Researcher: An isoleucine on a target strand sits amid the site, between helical residues on one side and more strands and loops on the other. The protein is an Activator of Hsp90 ATPase homologue 1/2-like C-terminal domain-containing protein from a Marinilabiliales bacterium.

Target sequence, possibly a single domain: MKTINIQKTIYTSANTVFSHLTEQDKLMLWFAPQVIAVPSKNTIAAFAFGSEVNFKMKITEFEKDKLLEWLCVDGKIDWLNSVVKFSLEVASEGKTVLKFRHSKLDDHEKFDLWKSSWKSYLSQLKIRCESDK

Starting minibinder, 86 residues: QEEEEEERRRLIEEMKKLMARIDEFLEKNDIDDETKRHWRKVKKYLERAIDKGKMSLNFARMAIDWLQEFYGELKEKSKKDKEEQQ

Predicted complex (target, then binder):
Amino acid sequence: MKTINIQKTIYTSANTVFSHLTEQDKLMLWFAPQVIAVPSKNTIAAFAFGSEVNFKMKITEFEKDKLLEWLCVDGKIDWLNSVVKFSLEVASEGKTVLKFRHSKLDDHEKFDLWKSSWKSYLSQLKIRCESDK
Amino acid sequence: QEEEEEERRRLIEEMKKLMARIDEFLEKNDIDDETKRHWRKVKKYLERAIDKGKMSLNFARMAIDWLQEFYGELKEKSKKDKEEQQ
Repeated sequence: MKTINIQKTIYTSANTVFSHLTEQDKLMLWFAPQVIAVPSKNTIAAFAFGSEVNFKMKITEFEKDKLLEWLCVDGKIDWLNSVVKFSLEVASEGKTVLKFRHSKLDDHEKFDLWKSSWKSYLSQLKIRCESDK
Repeated sequence: QEEEEEERRRLIEEMKKLMARIDEFLEKNDIDDETKRHWRKVKKYLERAIDKGKMSLNFARMAIDWLQEFYGELKEKSKKDKEEQQ
């Protein structure tokens, strides 16, 4: 099992960051071109990347503005049963630290690609959150 | 192909039926306003995708699965609330 850990400082409120992690229309700004989601514990967030790549994440932890956890419950990207965790810490007014963790990944030849992809996605998240202020 | 277009039409009709069933459930049951607000955003997104012809078979199947799971979650939530009242 492998783990990806990434930390980002985002110069906006934890509420703004959290809304971009949970709301259907805001997820579409940085993560996936097609998203179906309602931001609530035990619901499914469904993501599609064109005609061949899709997956579903069950929201297993949901603490507004602090914690979001996804369990991958379906998909064609080899992430089944892996866990994605977004932890938010308010460093100061208008400064949020995001701690990202993707754990329980198989030892897969694409691991470095996934890590690079997450770095790119989280950089876009930062840009979008800071533009939305 | 004709078969893919017919299947797409069938899936879109199933999606419309599920969305209407969810709307009816939300009208008849005491579901929180925040859930209703986010549902309306999802519904508008799906309706717009249908109207603009941006509904691939893959996306339609994903949406139907999502709608069924969401409807199931709403029913389970409502069922637990009734049991707690008794």

Modeller: That isoleucine is the target's Ile36, and the binder faces the site with its second and third helices. Every structure and outcome here is computed, with no affinity measurement behind it.

Researcher: What about aspartate in place of Glu73, which grazes the target's Asn42 from the binder's third helix?

Modeller: It scores below the starting design. Asp73 only brushes the target's Asn42 and Thr43, and binder Met62 loses contact with Ile36. The shorter side chain may have too little reach.

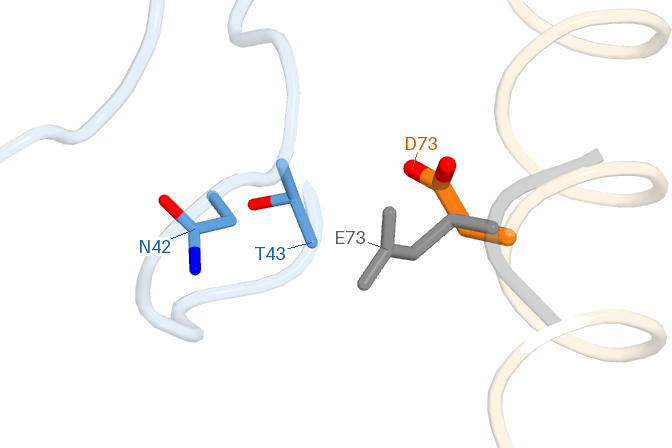
Aspartate in place of Glu73 near Asn42 and Thr43, with the old side chain gray, the new one orange and target residues blue. Only one of the repeated predictions is pictured each time, with dashes for its possible hydrogen bonds; the description keeps to bonds found in a majority of the models.

Researcher: In the second helix, His38 rests against the target's Glu23, Val38 and Pro39. And with arginine there?

Modeller: The calculation strongly disfavors it. Arginine keeps Val38 and Pro39 but loses Glu23, despite their opposite charges, and binder Asp65 ends up near the target's like-charged Asp74. A compact ring probably fits better.

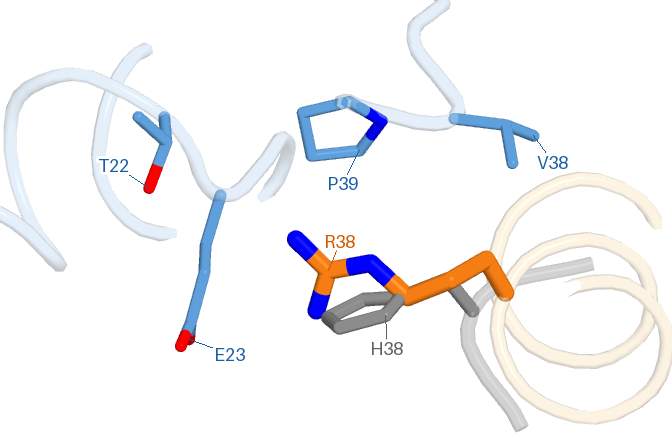
Arginine in place of His38, with target Thr22, Glu23, Val38 and Pro39.

Researcher: Trp66, in the third helix, lies against the target's Ile36, Ala37, Val38 and Ile44, and hydrogen-bonds to the Ile36 and Ile44 backbone. How does tyrosine compare?

Modeller: It scores far below the starting design. Only the Ile36 contact survives, without the hydrogen bonds. Tyrosine apparently cannot reproduce the indole's broad surface and bonding geometry.

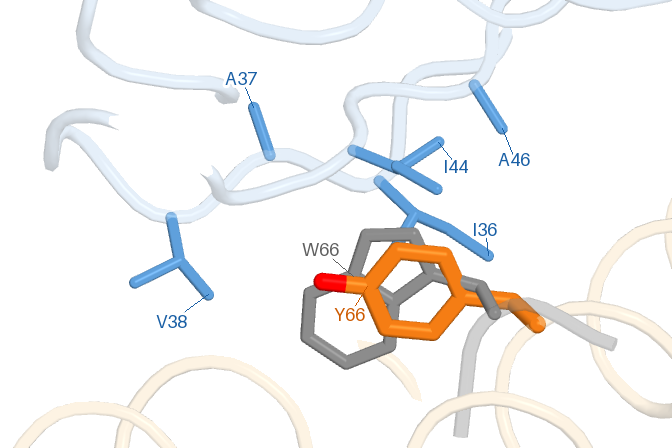
Tyrosine in place of Trp66, with target Ile36, Ala37, Val38, Ile44 and Ala46.

Researcher: What of threonine in place of Leu46, a second-helix residue that just reaches the target's Ile36?

Modeller: That is predicted to be strongly deleterious. Thr46 has no lasting target contact. Binder His38 and Lys41 lose Glu23, and Met62 loses Ile36, while new hydrogen bonds form to the target's Gln34 and Val53. The leucine may support the helix packing that positions the interface.

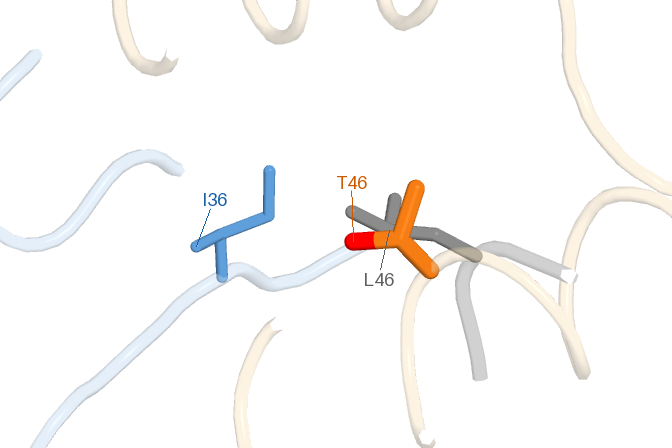
Threonine in place of Leu46, with target Ile36.

Researcher: Glu69, in the third helix, forms a salt bridge with the target's Lys56. Suppose it becomes aspartate?

Modeller: This variant outperforms the starting design in silico and becomes the current lead. Asp69 keeps the bridge and meets the target's Ile44, while binder Glu73 settles against Asn42. The shorter chain might allow a closer fit.

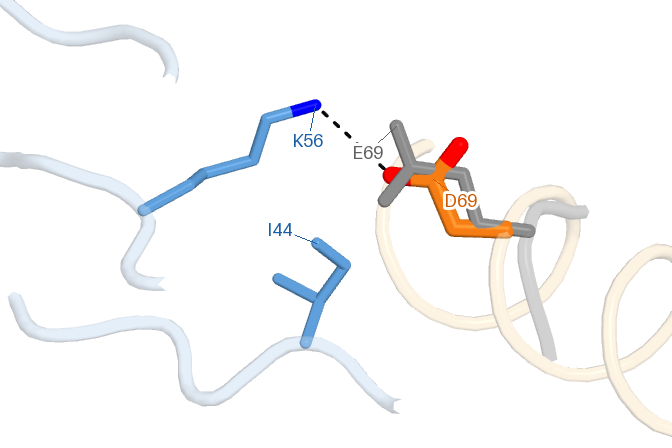
Aspartate in place of Glu69, with target Ile44 and Lys56.

Researcher: And methionine in place of Trp66, which spans the target's Ile36 to Val38 and Ile44?

Modeller: It falls far below the current lead. Met66 touches only Ile36, which binder Met62 now loses, and the backbone hydrogen bonds disappear. A flexible hydrophobic chain seems a poor replacement for the indole.

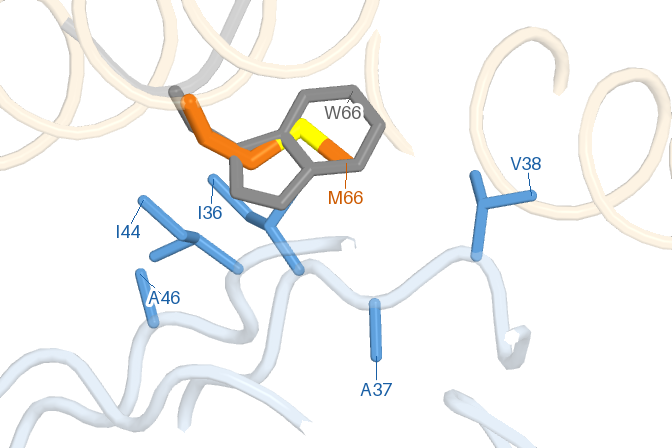
Methionine in place of Trp66, with target Ile36, Ala37, Val38, Ile44 and Ala46.

Researcher: The second helix sets Tyr45 against the target's helical Gln24 and Met28. What does phenylalanine do?

Modeller: It underperforms in silico. The ring keeps both partners, so the contacts do not explain why the missing hydroxyl matters.

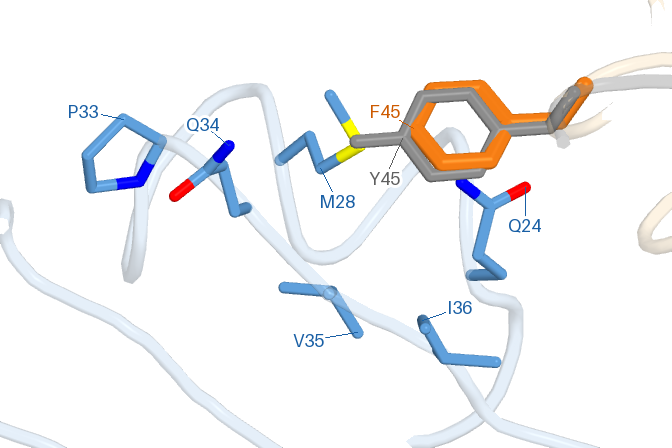
Phenylalanine in place of Tyr45, with target Gln24, Met28 and Pro33 through Ile36.

Researcher: Phe59, early in the third helix, covers the target's Gln34 and Ile36. How does glutamine fare there?

Modeller: It is heavily disfavored by the calculation, and the binder cannot be placed reliably, so new contacts are unknown. Losing nonpolar cover over Ile36 is a plausible cause.

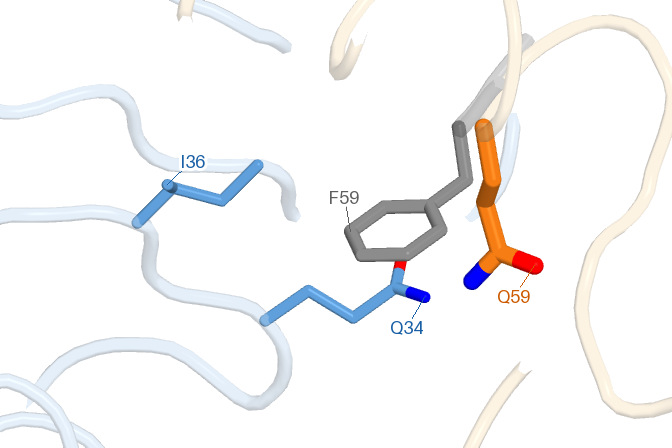
Glutamine in place of Phe59, laid onto the earlier design's pose, with target Gln34 and Ile36.

Researcher: And glutamate in place of that same Phe59, over Gln34 and Ile36?

Modeller: The substitution is predicted to be severely deleterious, again with an uncertain pose. Since the neutral amide also fares badly, the lost hydrophobic ring probably matters more than the added charge.

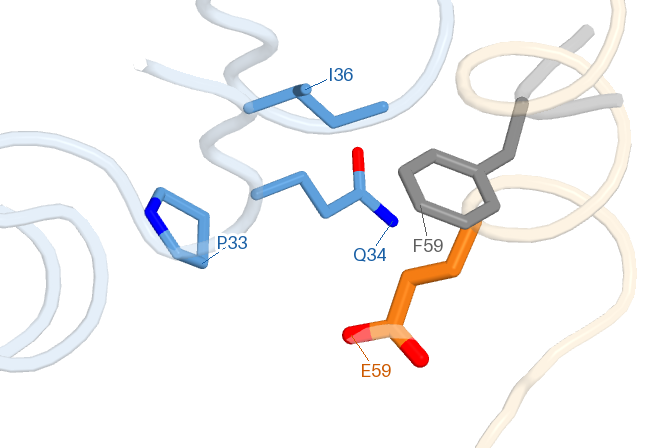
Glutamate in place of Phe59, with target Pro33, Gln34 and Ile36.

Researcher: Glu73 now leans on the target's Asn42. What about tryptophan in its place?

Modeller: The calculation favors it, making this the current lead, with Asp69 retained. Trp73 lies across the target's Ser40, Asn42 and Thr43 and hydrogen-bonds to the backbone of the target's Lys41. The indole likely covers a loop and strand edge that the smaller acids hardly reach.

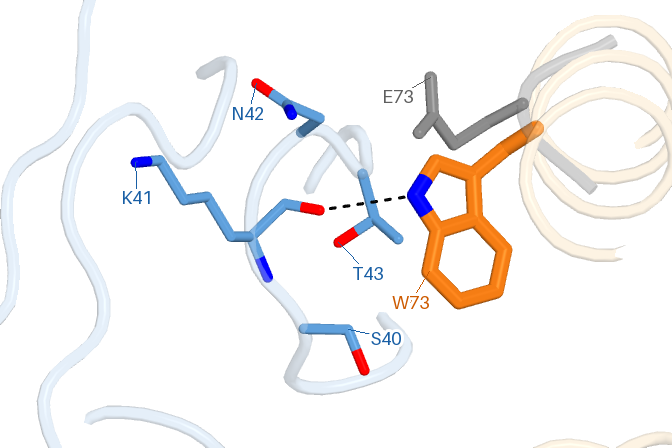
Tryptophan in place of Glu73, with target Ser40, Lys41, Asn42 and Thr43.

Researcher: How about valine in place of Ile64, a third-helix residue with no persistent target contact?

Modeller: It is predicted to be neutral, so isoleucine stays. Valine also keeps clear of the target, though binder Met62 picks up the target's Phe47. Trimming a carbon here seems to matter little.

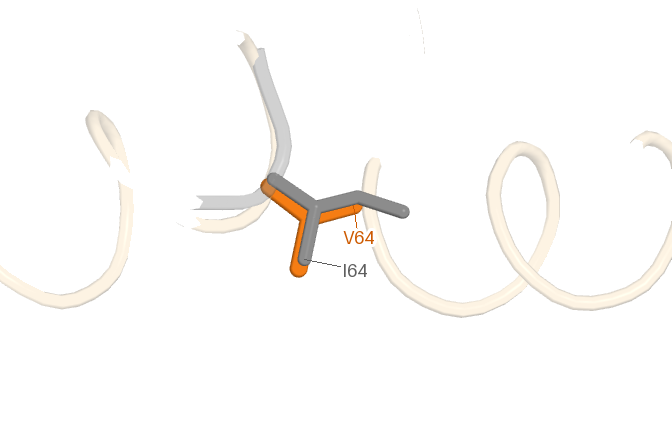
Valine in place of Ile64, with no target residue close enough to draw.

Researcher: Arg40, in the second helix, has no regular partner on the target. And lysine there?

Modeller: The variant scores level with the current lead. Lysine preserves the charge and likewise finds no partner, which probably explains the tie.

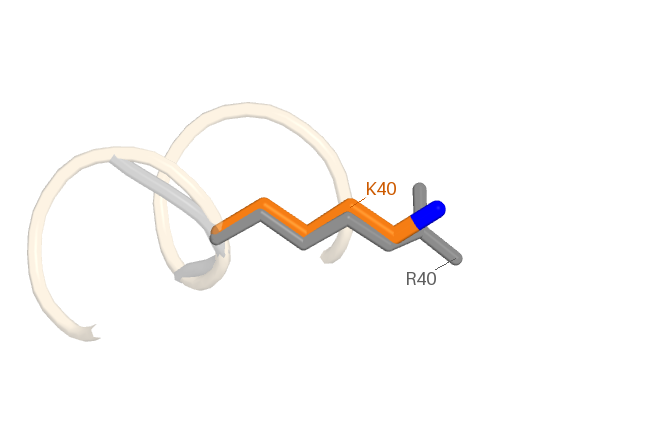
Lysine in place of Arg40, with no target residue close enough to draw.

Researcher: What of leucine in place of Trp66, with its contacts around the target's Ile36 and Ile44?

Modeller: It scores below the current lead. Leu66 meets the target's Ile36, Ile44, Ala45 and Ala46, and binder Leu46 closes on Ile36, but the backbone hydrogen bonds and the Ala37 and Val38 contacts go. Branched nonpolar packing appears to compensate only partly.

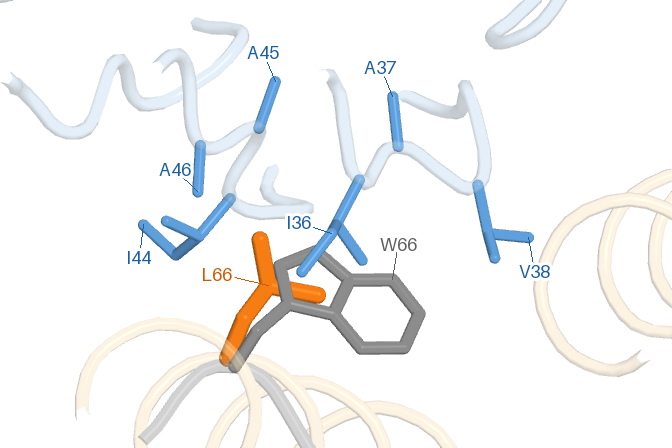
Leucine in place of Trp66, with target Ile36 through Val38 and Ile44 through Ala46.

Researcher: The binder's Glu24 sits in the first helix, without stable target contact. What happens with serine?

Modeller: The calculation shows no real preference. Ser24 makes no contact either, which likely explains this. Elsewhere, binder Asn58 engages the target's Ser51 and Asn54, and Met62 reaches Phe47, to no evident benefit.

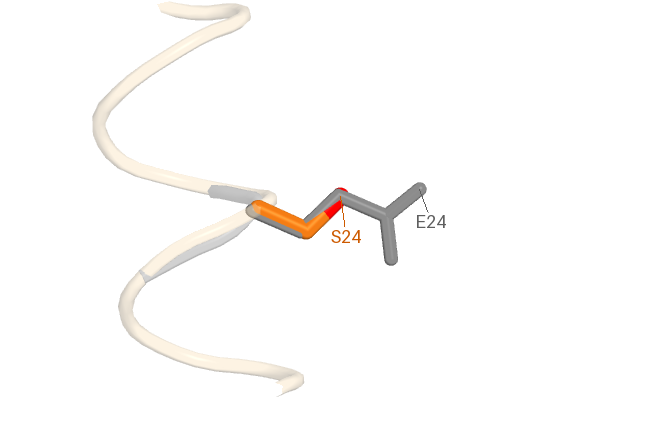
Serine in place of Glu24, with no target residue close enough to draw.

Researcher: In the current lead, Asn58 of the third helix only skims the target's Ser51. And histidine in its place?

Modeller: That is predicted to be neutral, and asparagine stays. His58 rests on the target's Asn54, and binder Lys41 adds packing against Asp25. This rim position seems to accept either polar side chain.

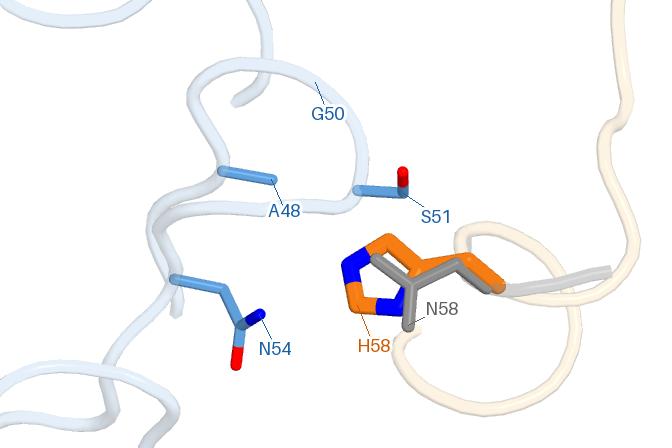
Histidine in place of Asn58, with target Ala48, Gly50, Ser51 and Asn54.

Researcher: Ala63, also in the third helix, lightly touches the target's Ile36. What about histidine there?

Modeller: It underperforms badly in silico. His63 and binder Val42 both contact Ile36, but Phe59 loses it, and Met62 loses the target's Ala46. The added bulk probably crowds out better-fitting neighbours.

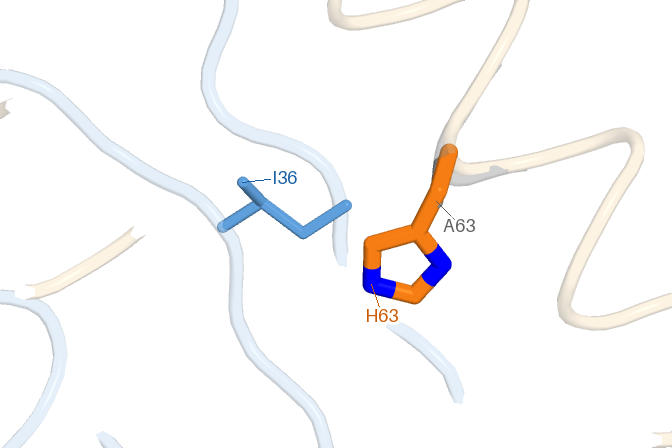
Histidine in place of Ala63, with target Ile36.

Researcher: Asp69 touches the target's Ile44 and pairs with Lys56. How does phenylalanine in its place do?

Modeller: It scores about the same as the current lead. The ring retains Ile44 without the salt bridge, and binder Met62 gains Phe47. The charge pair may be dispensable.

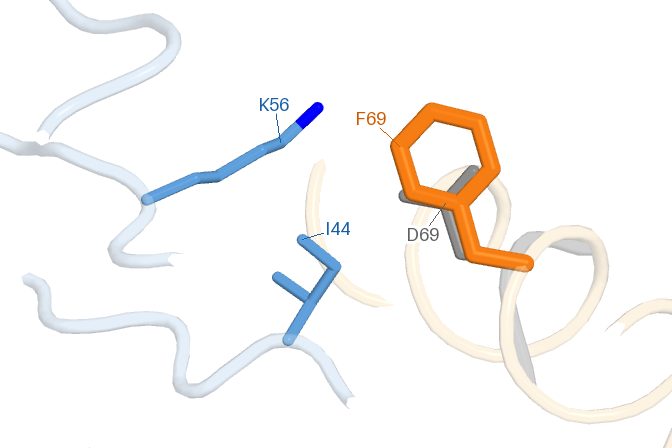
Phenylalanine in place of Asp69, with target Ile44 and Lys56.

Researcher: And serine in place of Asp69, beside the same Ile44 and Lys56?

Modeller: The calculation neither favors nor disfavors it. Serine lacks the bridge and scarcely reaches Ile44, while Met62 again gains Phe47. Close packing on Ile44 from this position therefore looks optional too.

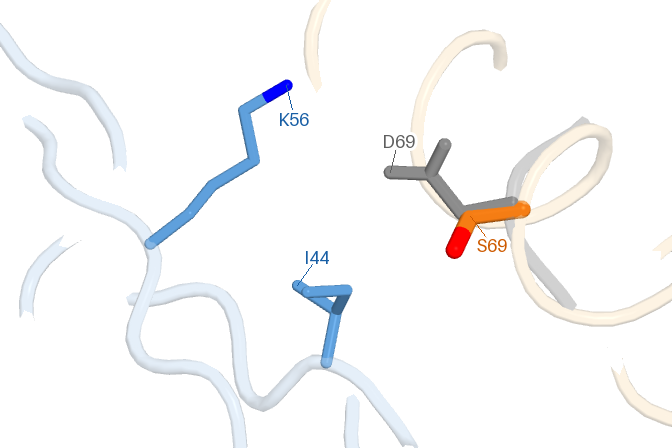
Serine in place of Asp69, with target Ile44 and Lys56.

Researcher: What about leucine in place of Asp69, again facing Ile44 and Lys56?

Modeller: It is predicted to be neutral, so aspartate remains. Leucine contacts Ile44 and makes no bridge. With Trp73 present, this position appears tolerant, and the contacts leave aspartate's earlier advantage over glutamate only partly explained.

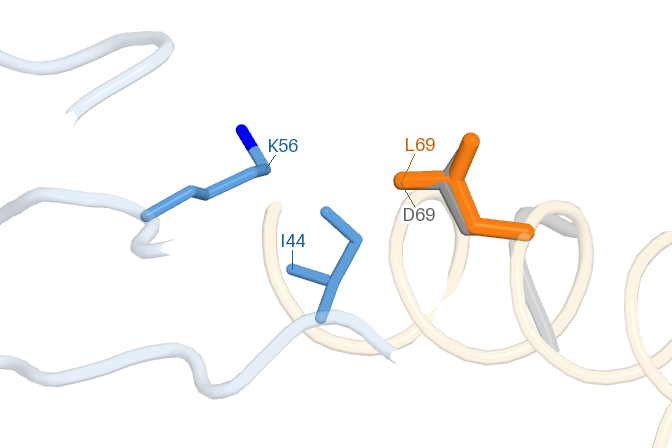
Leucine in place of Asp69, with target Ile44 and Lys56.

Researcher: Which design comes out best overall?

Modeller: The one with aspartate in place of Glu69 and tryptophan in place of Glu73. It scores far above the start, and its predicted interface is confident.

Final sequence: QEEEEEERRRLIEEMKKLMARIDEFLEKNDIDDETKRHWRKVKKYLERAIDKGKMSLNFARMAIDWLQDFYGWLKEKSKKDKEEQQ

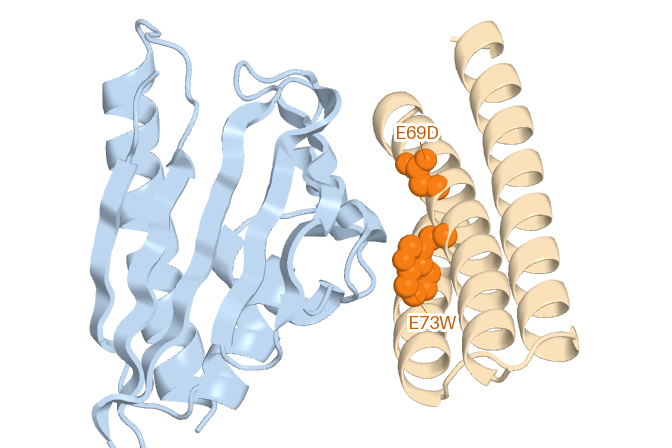
The whole final complex, target pale blue and binder pale orange, with side chains that differ from the start as orange spheres.

Researcher: So what does this target want from a binder?

Modeller: The predictions favor nonpolar cover around the target's Ile36, supplied by binder Phe59, Met62 and Trp66, with little Ala63 leaving room and Leu46 probably giving support. Tryptophan is preferred at both 66 and 73, where it combines broad packing with hydrogen bonding to the target's backbone.

On the second helix, they favor His38 against the target's Glu23, Val38 and Pro39, and Tyr45, hydroxyl included, against Gln24 and Met28. Binder Lys41 pairs with Glu23 and Asp25, Asp65 pairs with Lys56, and Phe70 covers Val38, though no variant tests those three or Met62. Position 69 accepts aspartate, phenylalanine, serine or leucine, and the substitutions at 24, 40, 58 and 64 change little.

By these predictions, the things to avoid are polar replacements for Phe59 or Leu46, bulk at 63, arginine at 38, a short acid at 73 and smaller stand-ins for Trp66.